Nanobody design against an OsmC family protein

The target is an OsmC family protein from Gammaproteobacteria. Its site is a mostly helical surface that mixes charged, polar and hydrophobic side chains.

Target sequence: MPHKKIEVSTKMSEGWKVTAQVREHSLVIDQPSGGNEGANPLETFVFSLAGCISTIAKMVAREQKIELKGIEVDISADINTDGLIGKQSDDPVGFKSIDIKANIDAPLTDEEKQAFLDLVCHRCPIHENLLRPTVVTHSA

Starting nanobody: QVQLQESGGGLVQAGGSLRLSCAASGNDFSRLSMGWYRQAPGKEREFVAAITDRGYTLYADSVKGRFTISRDNAKNTVYLQMNSLKPEDTAVYYCASFNTGYWGQGTQVTVSS

Predicted starting complex, target first:
Amino acid sequence: MPHKKIEVSTKMSEGWKVTAQVREHSLVIDQPSGGNEGANPLETFVFSLAGCISTIAKMVAREQKIELKGIEVDISADINTDGLIGKQSDDPVGFKSIDIKANIDAPLTDEEKQAFLDLVCHRCPIHENLLRPTVVTHSA
Amino acid sequence: QVQLQESGGGLVQAGGSLRLSCAASGNDFSRLSMGWYRQAPGKEREFVAAITDRGYTLYADSVKGRFTISRDNAKNTVYLQMNSLKPEDTAVYYCASFNTGYWGQGTQVTVSS
């Protein structure tokens, strides 16, 4: 089973806009109060979680021979930004909670949809990463 | 790291029943979603049934109404009750944990006509 590296490089200069070229795709992160040319970093993180869930849902449906006609994922995340702006807080700097709701268009009962979503989330790498520490290093 | 060991396979006549067990070792079994897959000779492995950590179940269409998956968190065990067995149910049955991607070694089920 091959190991795979996921690599992303970004650029930022004078403004708040952050750009990346990921293979042939251009990605933009920005601020609403700045250029507003893209979602902010927190929104983009949550988008990647919803995207992973959607992608894994398609894979699991194929494996289980379920006709998945579509999936919509709504994510709500709570954060206290005091730590982010340098104020002291008893809350974490990161998200306090993340809530995931999925609208699954498939010939399944409501109970079966819950089972399906549970299995999808267990196989989603981004969801799994939220539940356990990952070794992170940084250098300049 | 979860270790899974299946038992309960064997030879049975069509129309008969078998109960498979999967003992899980490791911590926090109650947080695991568990399932059964099967593989017949020369065929791809296929999904049979799952029971999630929250107790929701899902079955392949080919086994609905005949198979029942259950769990006993006190014994760290998952069960597959297989009724009204057919020759096409003949396969090696594998227990799996969805959270960790671990698979058991498999237990043979053979249904004779």
């Amino acid at each position: 089973m091959p190991h795979k590296k996921i690599e992303v490089s970004t650029k930022m200069s004078e403004g708040w806009k952050v750009t990346a070229q990921v293979r042939e795709h251009s990605l933009v992160i920005d601020q609403p109060s700045g250029g507003n040319e893209g979602a902010n970093p927190l929104e983009t993180f949550v988008f990647s979680l919803a995207g992973c869930i959607s992608t894994i849902a398609k894979m699991v449906a194929r494996e289980q021979k379920i006709e998945l006609k579509g999936i919509e994922v709504d994510i709500s995340a709570d954060i206290n930004t005091d730590g982010l702006i340098g104020k002291q807080s008893d809350d974490p700097v990161g998200f306090k909670s993340i809530d995931i709701k999925a609208n699954i268009d498939a010939p399944l009962t409501d109970e079966e949809k819950q089972a399906f979503l549970d299995l999808v989330c267990h196989r989603c790498p981004i969801h799994e990463n939220l539940l356990r520490p990952t070794v992170v290093t940084h250098s300049a | 790291q979860v270790q899974l060991q299946e038992s309960g396979g064997g030879l049975v006549q069509a129309g008969g029943s078998l109960r498979l067990s999967c003992a899980a070792s490791g911590n926090d079994f109650s947080r695991l979603s568990m399932g059964w897959y099967r593989q017949a000779p020369g065929k791809e492995r296929e999904f049979v049934a799952a029971i999630t950590d929250r107790g929701y179940t899902l079955y392949a269409d080919s086994v609905k109404g005949r198979f029942t998956i259950s769990r006993d968190n006190a014994k760290n065990t998952v069960y597959l009750q297989m009724n009204s067995l057919k020759p096409e149910d003949t396969a090696v049955y594998y227990c799996a944990s969805f959270n960790t991607g671990y698979w058991g070694q498999g237990t043979q089920v053979t249904v004779s006509s």

All structures here are modelled, and all effects on binding are predicted from those models rather than measured. Each mutant is built from and compared with the template, the best design so far. Changes are always in the binder, which is numbered sequentially along its chain; CDR1, CDR2 and CDR3 are its binding loops.

What follows from F98L and N99I in CDR3? F98 rests against target L119, while N99 lies against target H122 and hydrogen-bonds to it.

Prediction: Binding is computed to be far weaker, and the mutant has no reliable placement. Losing an aromatic ring and a hydrogen-bonding amide together may leave CDR3 with little grip.

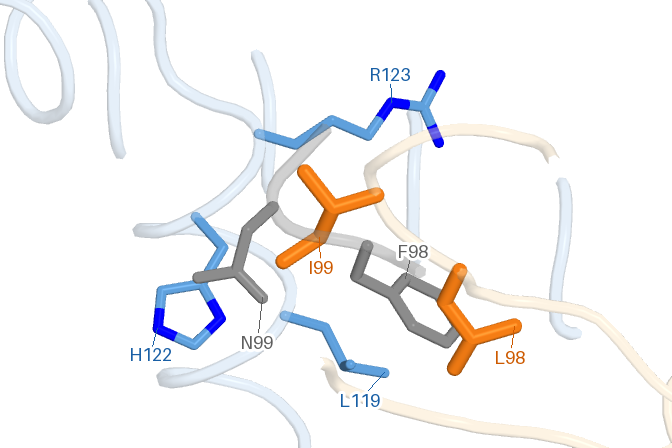
F98L and N99I near target L119, H122 and R123, with old side chains gray, new ones orange and target residues blue. In every panel, a dashed line is a polar contact in that particular model; the description keeps to bonds found in a majority of the models.

How does T57S with F98I fare? T57 in CDR2 only grazes target E112 and A115, and F98 contacts target L119.

Prediction: The mutant ranks worse. S57 stays peripheral and I98 still meets L119, so the contacts do not explain the loss. An aromatic ring may fit here better than a branched chain.

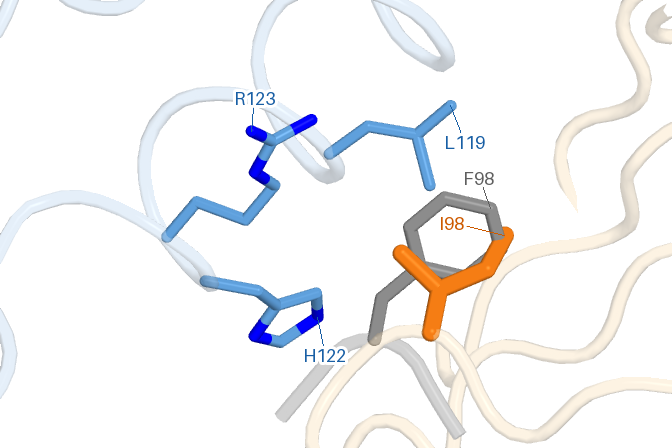
F98I beside target L119, H122 and R123.

What about S33G with F98Y? S33 in CDR1 hydrogen-bonds to target H122, and the F98 ring lies on target L119.

Prediction: The pair is predicted to strengthen binding and becomes the template. Y98 keeps L119, adds packing against target R123 and hydrogen-bonds to target Q64. G33 hardly reaches H122, but the backbone of binder D53 gains a hydrogen bond to it. Tyrosine's hydroxyl probably adds a polar anchor, and glycine may let the loops settle closer.

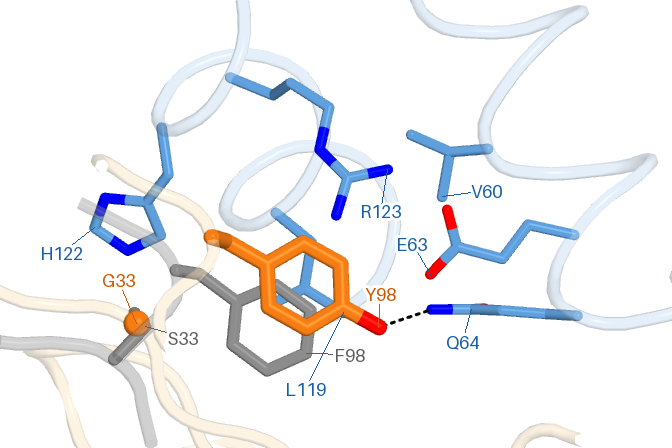
F98Y and S33G with target Q64, L119, H122 and R123.

How do T52I and L58I in CDR2 compare? T52 touches target A115, D118 and L119 and hydrogen-bonds to D118, while L58 leans on target E112.

Prediction: Predicted binding is far weaker, with no dependable pose. Isoleucine lacks threonine's hydroxyl and may press nonpolar bulk against D118, though the altered branching at 58 could also matter.

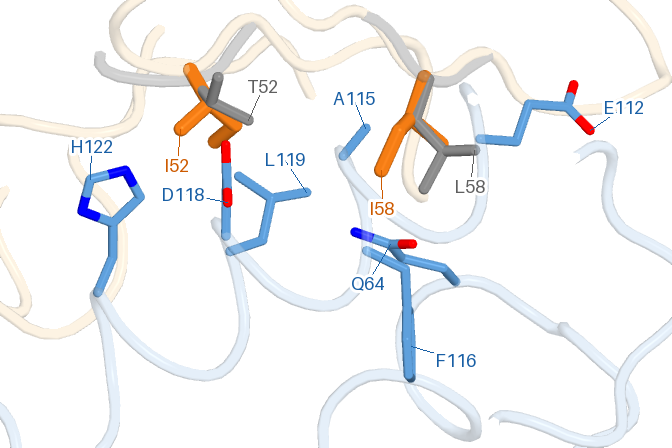
T52I and L58I overlaid on the template's pose, near target E112, A115, D118 and L119.

What is the effect of L58F with Y98G? L58 contacts target E112, while Y98 bonds to target Q64 and lies against L119 and R123.

Prediction: This mutant ranks far worse, and its position is uncertain. Glycine removes both ring and hydroxyl, a likely cost that cannot be separated from the added bulk at 58.

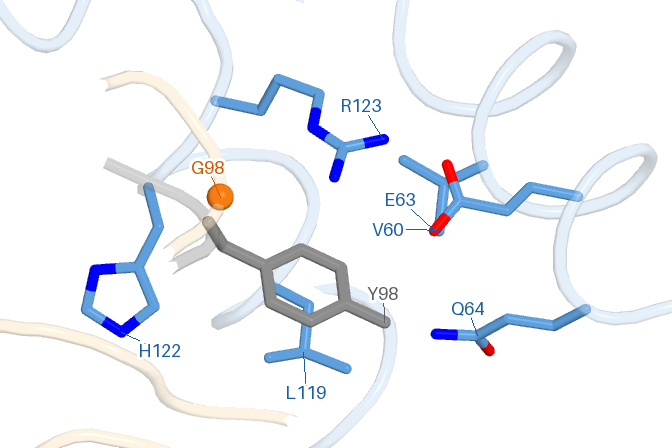
Y98G overlaid on the template's pose, near target Q64, L119 and R123.

What if T52I accompanies L58F? T52 supplies a hydrogen bond to target D118, and L58 sits against target E112.

Prediction: The combination is computed to be highly unfavorable, leaving no trustworthy contacts. T52I has now fared poorly with two different partners, which casts suspicion on it, but both mutants also replace L58.

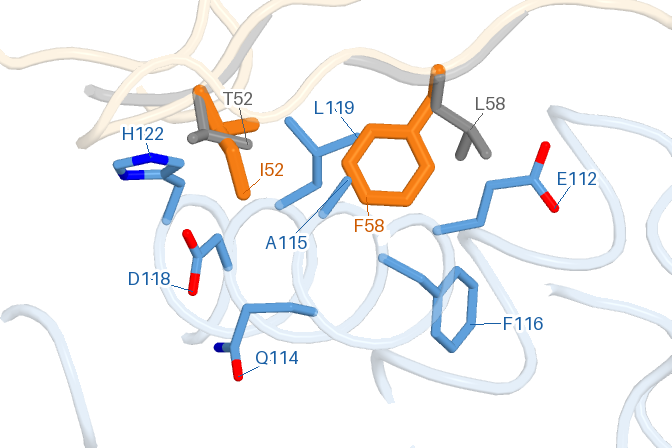
T52I and L58F on the template's pose, beside target E112, F116, D118 and L119.

Where do T52K and Y56H rank? T52 nestles among target A115, D118 and L119, and Y56 in CDR2 covers target Q114 and A115.

Prediction: They rank far worse, without a settled pose. Lysine could in principle pair with D118, but may be too long for this spot. Histidine also offers less surface than tyrosine.

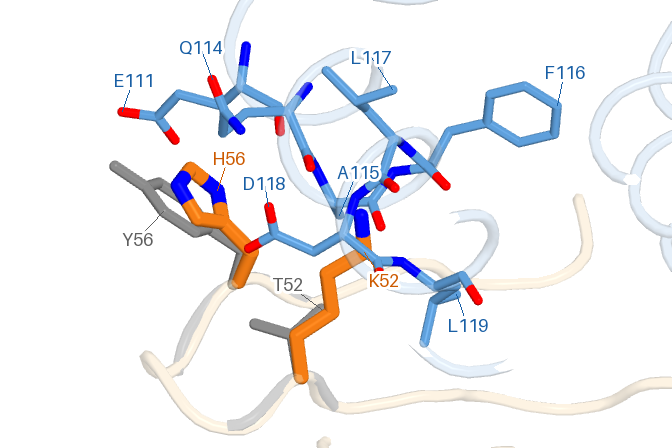
T52K and Y56H on the template's pose, with target Q114, A115, D118 and L119.

What comes of G33R with D53Y? G33 brushes target H122. D53 in CDR2 contacts H122, bonds to it through backbone and side chain, and sits near the similarly charged target D118.

Prediction: The mutant is predicted to bind far worse and cannot be placed reliably. Two large side chains probably crowd H122, outweighing any relief of charge repulsion.

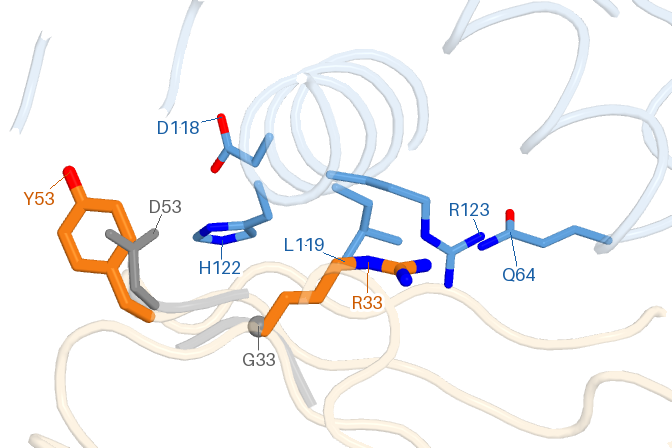
D53Y and G33R superimposed on the template's pose, near target D118, H122 and R123.

How about R54K with Y56R? R54 in CDR2 forms a salt bridge with target D118, and Y56 rests on target Q114 and A115.

Prediction: Predicted binding is stronger, and both changes enter the template. R56 keeps the Q114 and A115 contacts and takes over the salt bridge, while K54 scarcely reaches D118. Binder L58 gains contact with target L119, although binder T52 loses its hydrogen bond to D118. Arginine seems suited to 56 because its long stem can lie along the helix while its tip meets the acid.

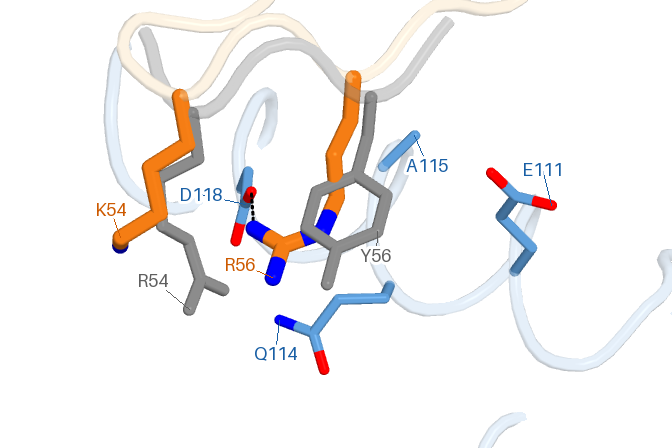
Y56R and R54K with target E111, Q114, A115 and D118.

What do D28E and Y98T do? D28 in CDR1 forms a salt bridge with target R132, and Y98 engages target Q64, L119 and R123.

Prediction: They are predicted to weaken binding greatly, and the pose is unresolved. Glutamate preserves the charge at 28, so the likelier cause is threonine, whose hydroxyl has much less reach than tyrosine's.

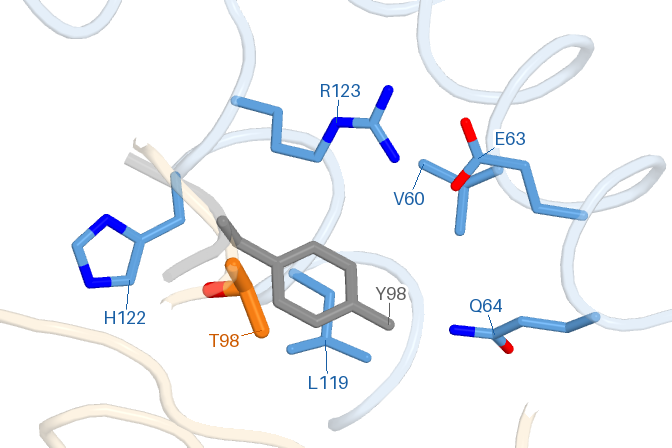
Y98T beside target Q64, L119 and R123.

How does L32V with Y98F compare? L32 in CDR1 skims target H122, while Y98 bonds to target Q64 and contacts L119 and R123.

Prediction: It ranks far worse, with no credible placement. Phenylalanine cannot make the Q64 hydrogen bond. However, the starting design has a defined interface with F98, so L32V may contribute, perhaps by reshaping CDR1.

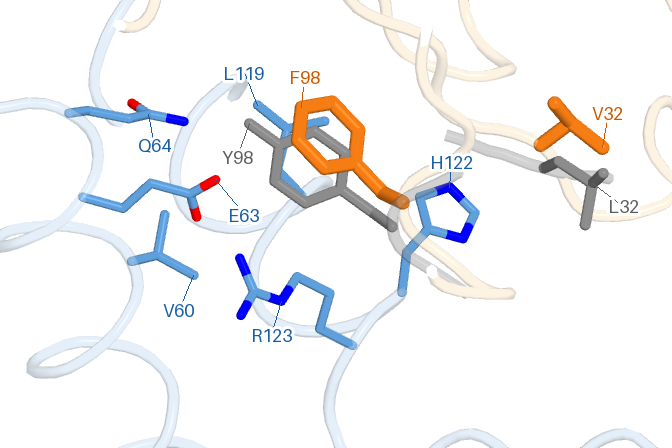
Y98F and L32V near target Q64, L119, H122 and R123.

And L32Y with Y98L? Again L32 lies at the edge of target H122, and Y98 spans target Q64, L119 and R123.

Prediction: Computed binding is much weaker, and the new contacts are unknown. Leucine stays hydrophobic but gives up the ring and hydroxyl at 98, while tyrosine may be too large at 32.

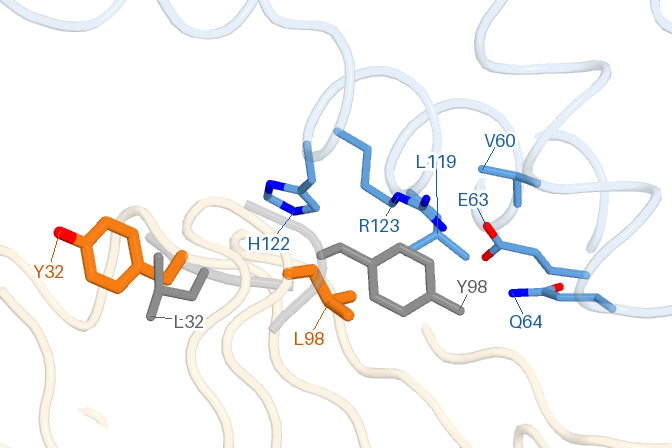
Y98L and L32Y with target Q64, L119, H122 and R123.

What happens with G33P and R56Y? G33 makes slight contact with target H122, while R56 lies on target Q114 and A115 and pairs with D118.

Prediction: The changes are computed to be strongly unfavorable, and no clear pose emerges. Tyrosine served at 56 earlier, but binder R54 then supplied the salt bridge. With K54, D118 may be left unpaired, and proline may also distort CDR1.

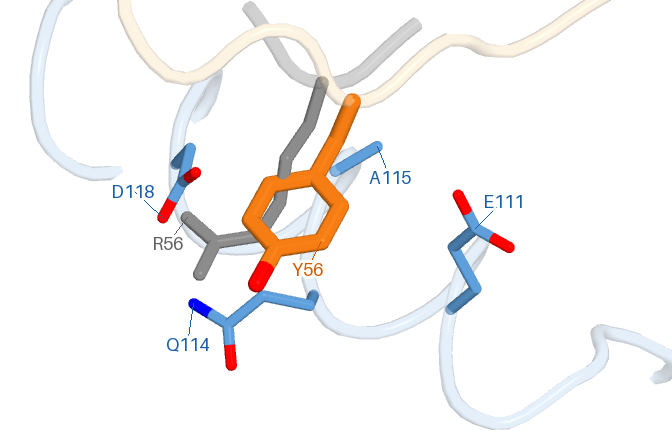
R56Y near target E111, Q114, A115 and D118.

Where does L32Q with T52K land? L32 grazes target H122, and T52 fits against target A115, D118 and L119.

Prediction: The mutant ranks far worse and lacks a convincing pose. A second poor result with lysine at 52 suggests limited room there, though a polar residue at 32 could itself unsettle CDR1.

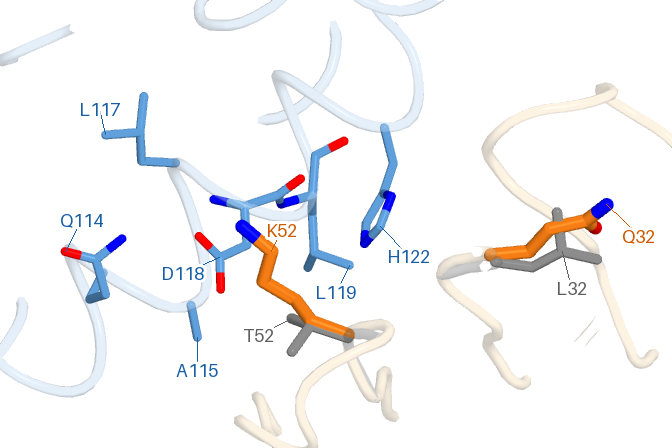
T52K and L32Q overlaid on the template's pose, near target A115, D118, L119 and H122.

What results from T52S and D53E? T52 touches target A115, D118 and L119. D53 holds target H122 through packing and hydrogen bonds, close to the negative charge of D118.

Prediction: This mutant is predicted to bind better and becomes the template. S52 contacts D118 and restores the hydrogen bond to it. E53 keeps the packing and backbone bond with H122, loses the side-chain bond, and no longer puts its charge close to D118. Binder Y98 gains a backbone hydrogen bond with target R123. Better hydroxyl placement and reduced repulsion may both help.

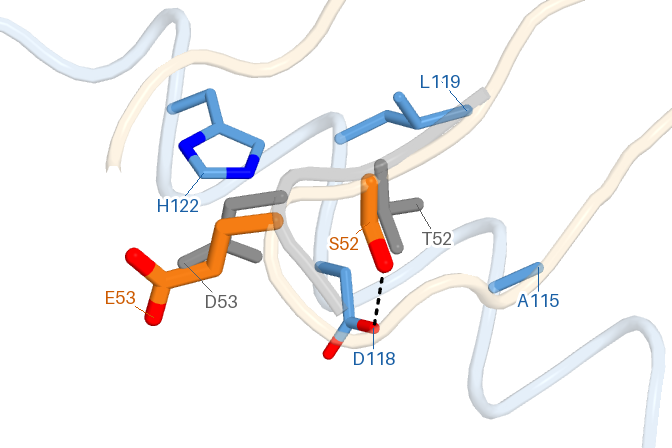
T52S and D53E with target A115, D118, L119 and H122.

How do R31K and L58W fare? R31 in CDR1 only brushes target H122, whereas L58 now sits against target E112, F116 and L119.

Prediction: Predicted binding is far weaker, with the binder's placement in doubt. R31K is conservative and peripheral, so tryptophan overfilling leucine's space is the more plausible cause.

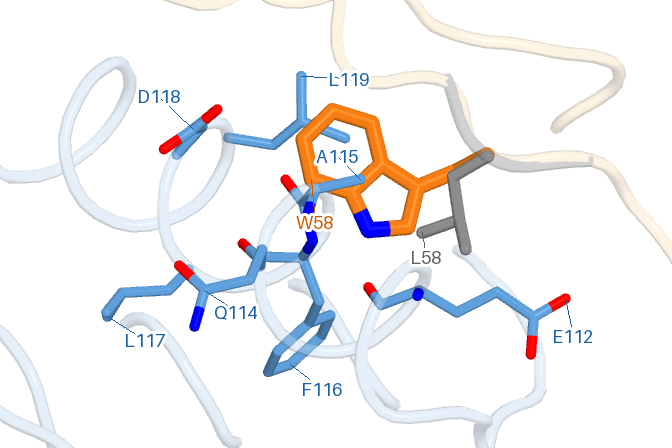
L58W on the template's pose, among target E112, A115, F116 and L119.

What about L58R with Y98T? L58 contacts target E112, F116 and L119, and Y98 meets target Q64, L119 and R123.

Prediction: The pair ranks far worse and yields no reliable interface. Arginine might pair with E112, but it would bring charge to a partly hydrophobic patch just as threonine removes the ring covering L119.

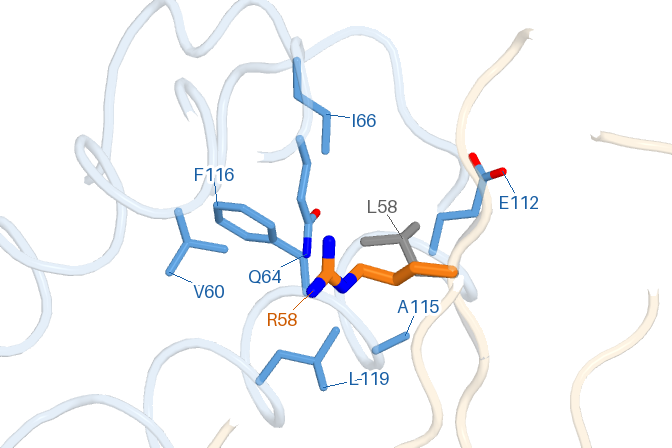
L58R superimposed on the template's pose, near target E112, F116 and L119.

What is the effect of L32I with G33L? L32 lightly touches target H122 and R132, and G33 grazes H122.

Prediction: The mutant is predicted to bind far worse, and its pose is uncertain. Like arginine and proline, leucine may not fit a position that accommodates glycine or serine, although L32I could share the blame.

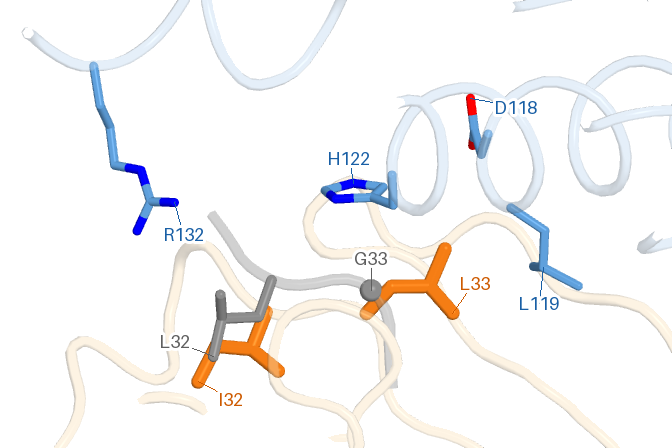
G33L and L32I near target D118, L119, H122 and R132.

The best design overall carries S33G, T52S, D53E, R54K, Y56R and F98Y. It ranks far better than the start, and its interface is modelled with confidence.

Final sequence: QVQLQESGGGLVQAGGSLRLSCAASGNDFSRLGMGWYRQAPGKEREFVAAISEKGRTLYADSVKGRFTISRDNAKNTVYLQMNSLKPEDTAVYYCASYNTGYWGQGTQVTVSS

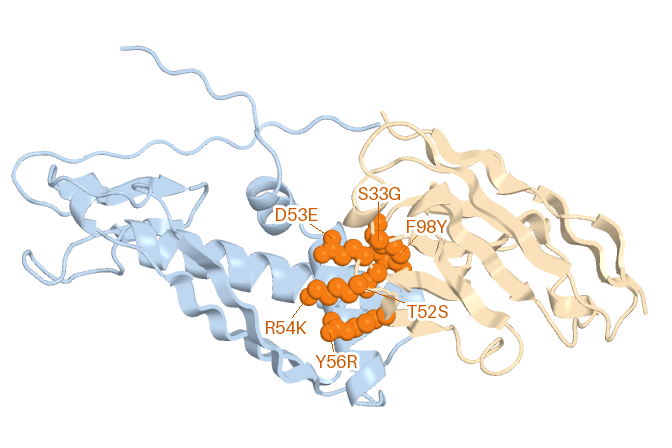
The whole final complex, with the target pale blue, the binder pale orange and side chains that differ from the start as orange spheres.

The predictions favor a binder that surrounds target L119 with nonpolar surface while satisfying the polar residues nearby. In CDR3, that means tyrosine at 98, with a ring for target L119 and R123 and a hydroxyl for Q64, alongside N99 bonding to target H122. In CDR2, they favor a small hydroxyl side chain at 52 and arginine at 56 to engage target D118, glutamate at 53 against target H122, and leucine at 58 against target E112, F116 and L119. Binder position 33 is best kept very small.

Unchanged binder residues complete the modelled interface: A50 touches target L119, and in the framework Y37 hydrogen-bonds to target E63, F47 rests on target Q64, and K64 forms a salt bridge with target E112. Alternatives at these positions are untested.

The predictions disfavor losing the ring at 98, placing bulky residues at 33 or 52 or proline at 33, replacing the leucines at 32 and 58, and leaving target D118 without a positive partner. Because every mutant carries two changes, each preference for a single position remains an inference.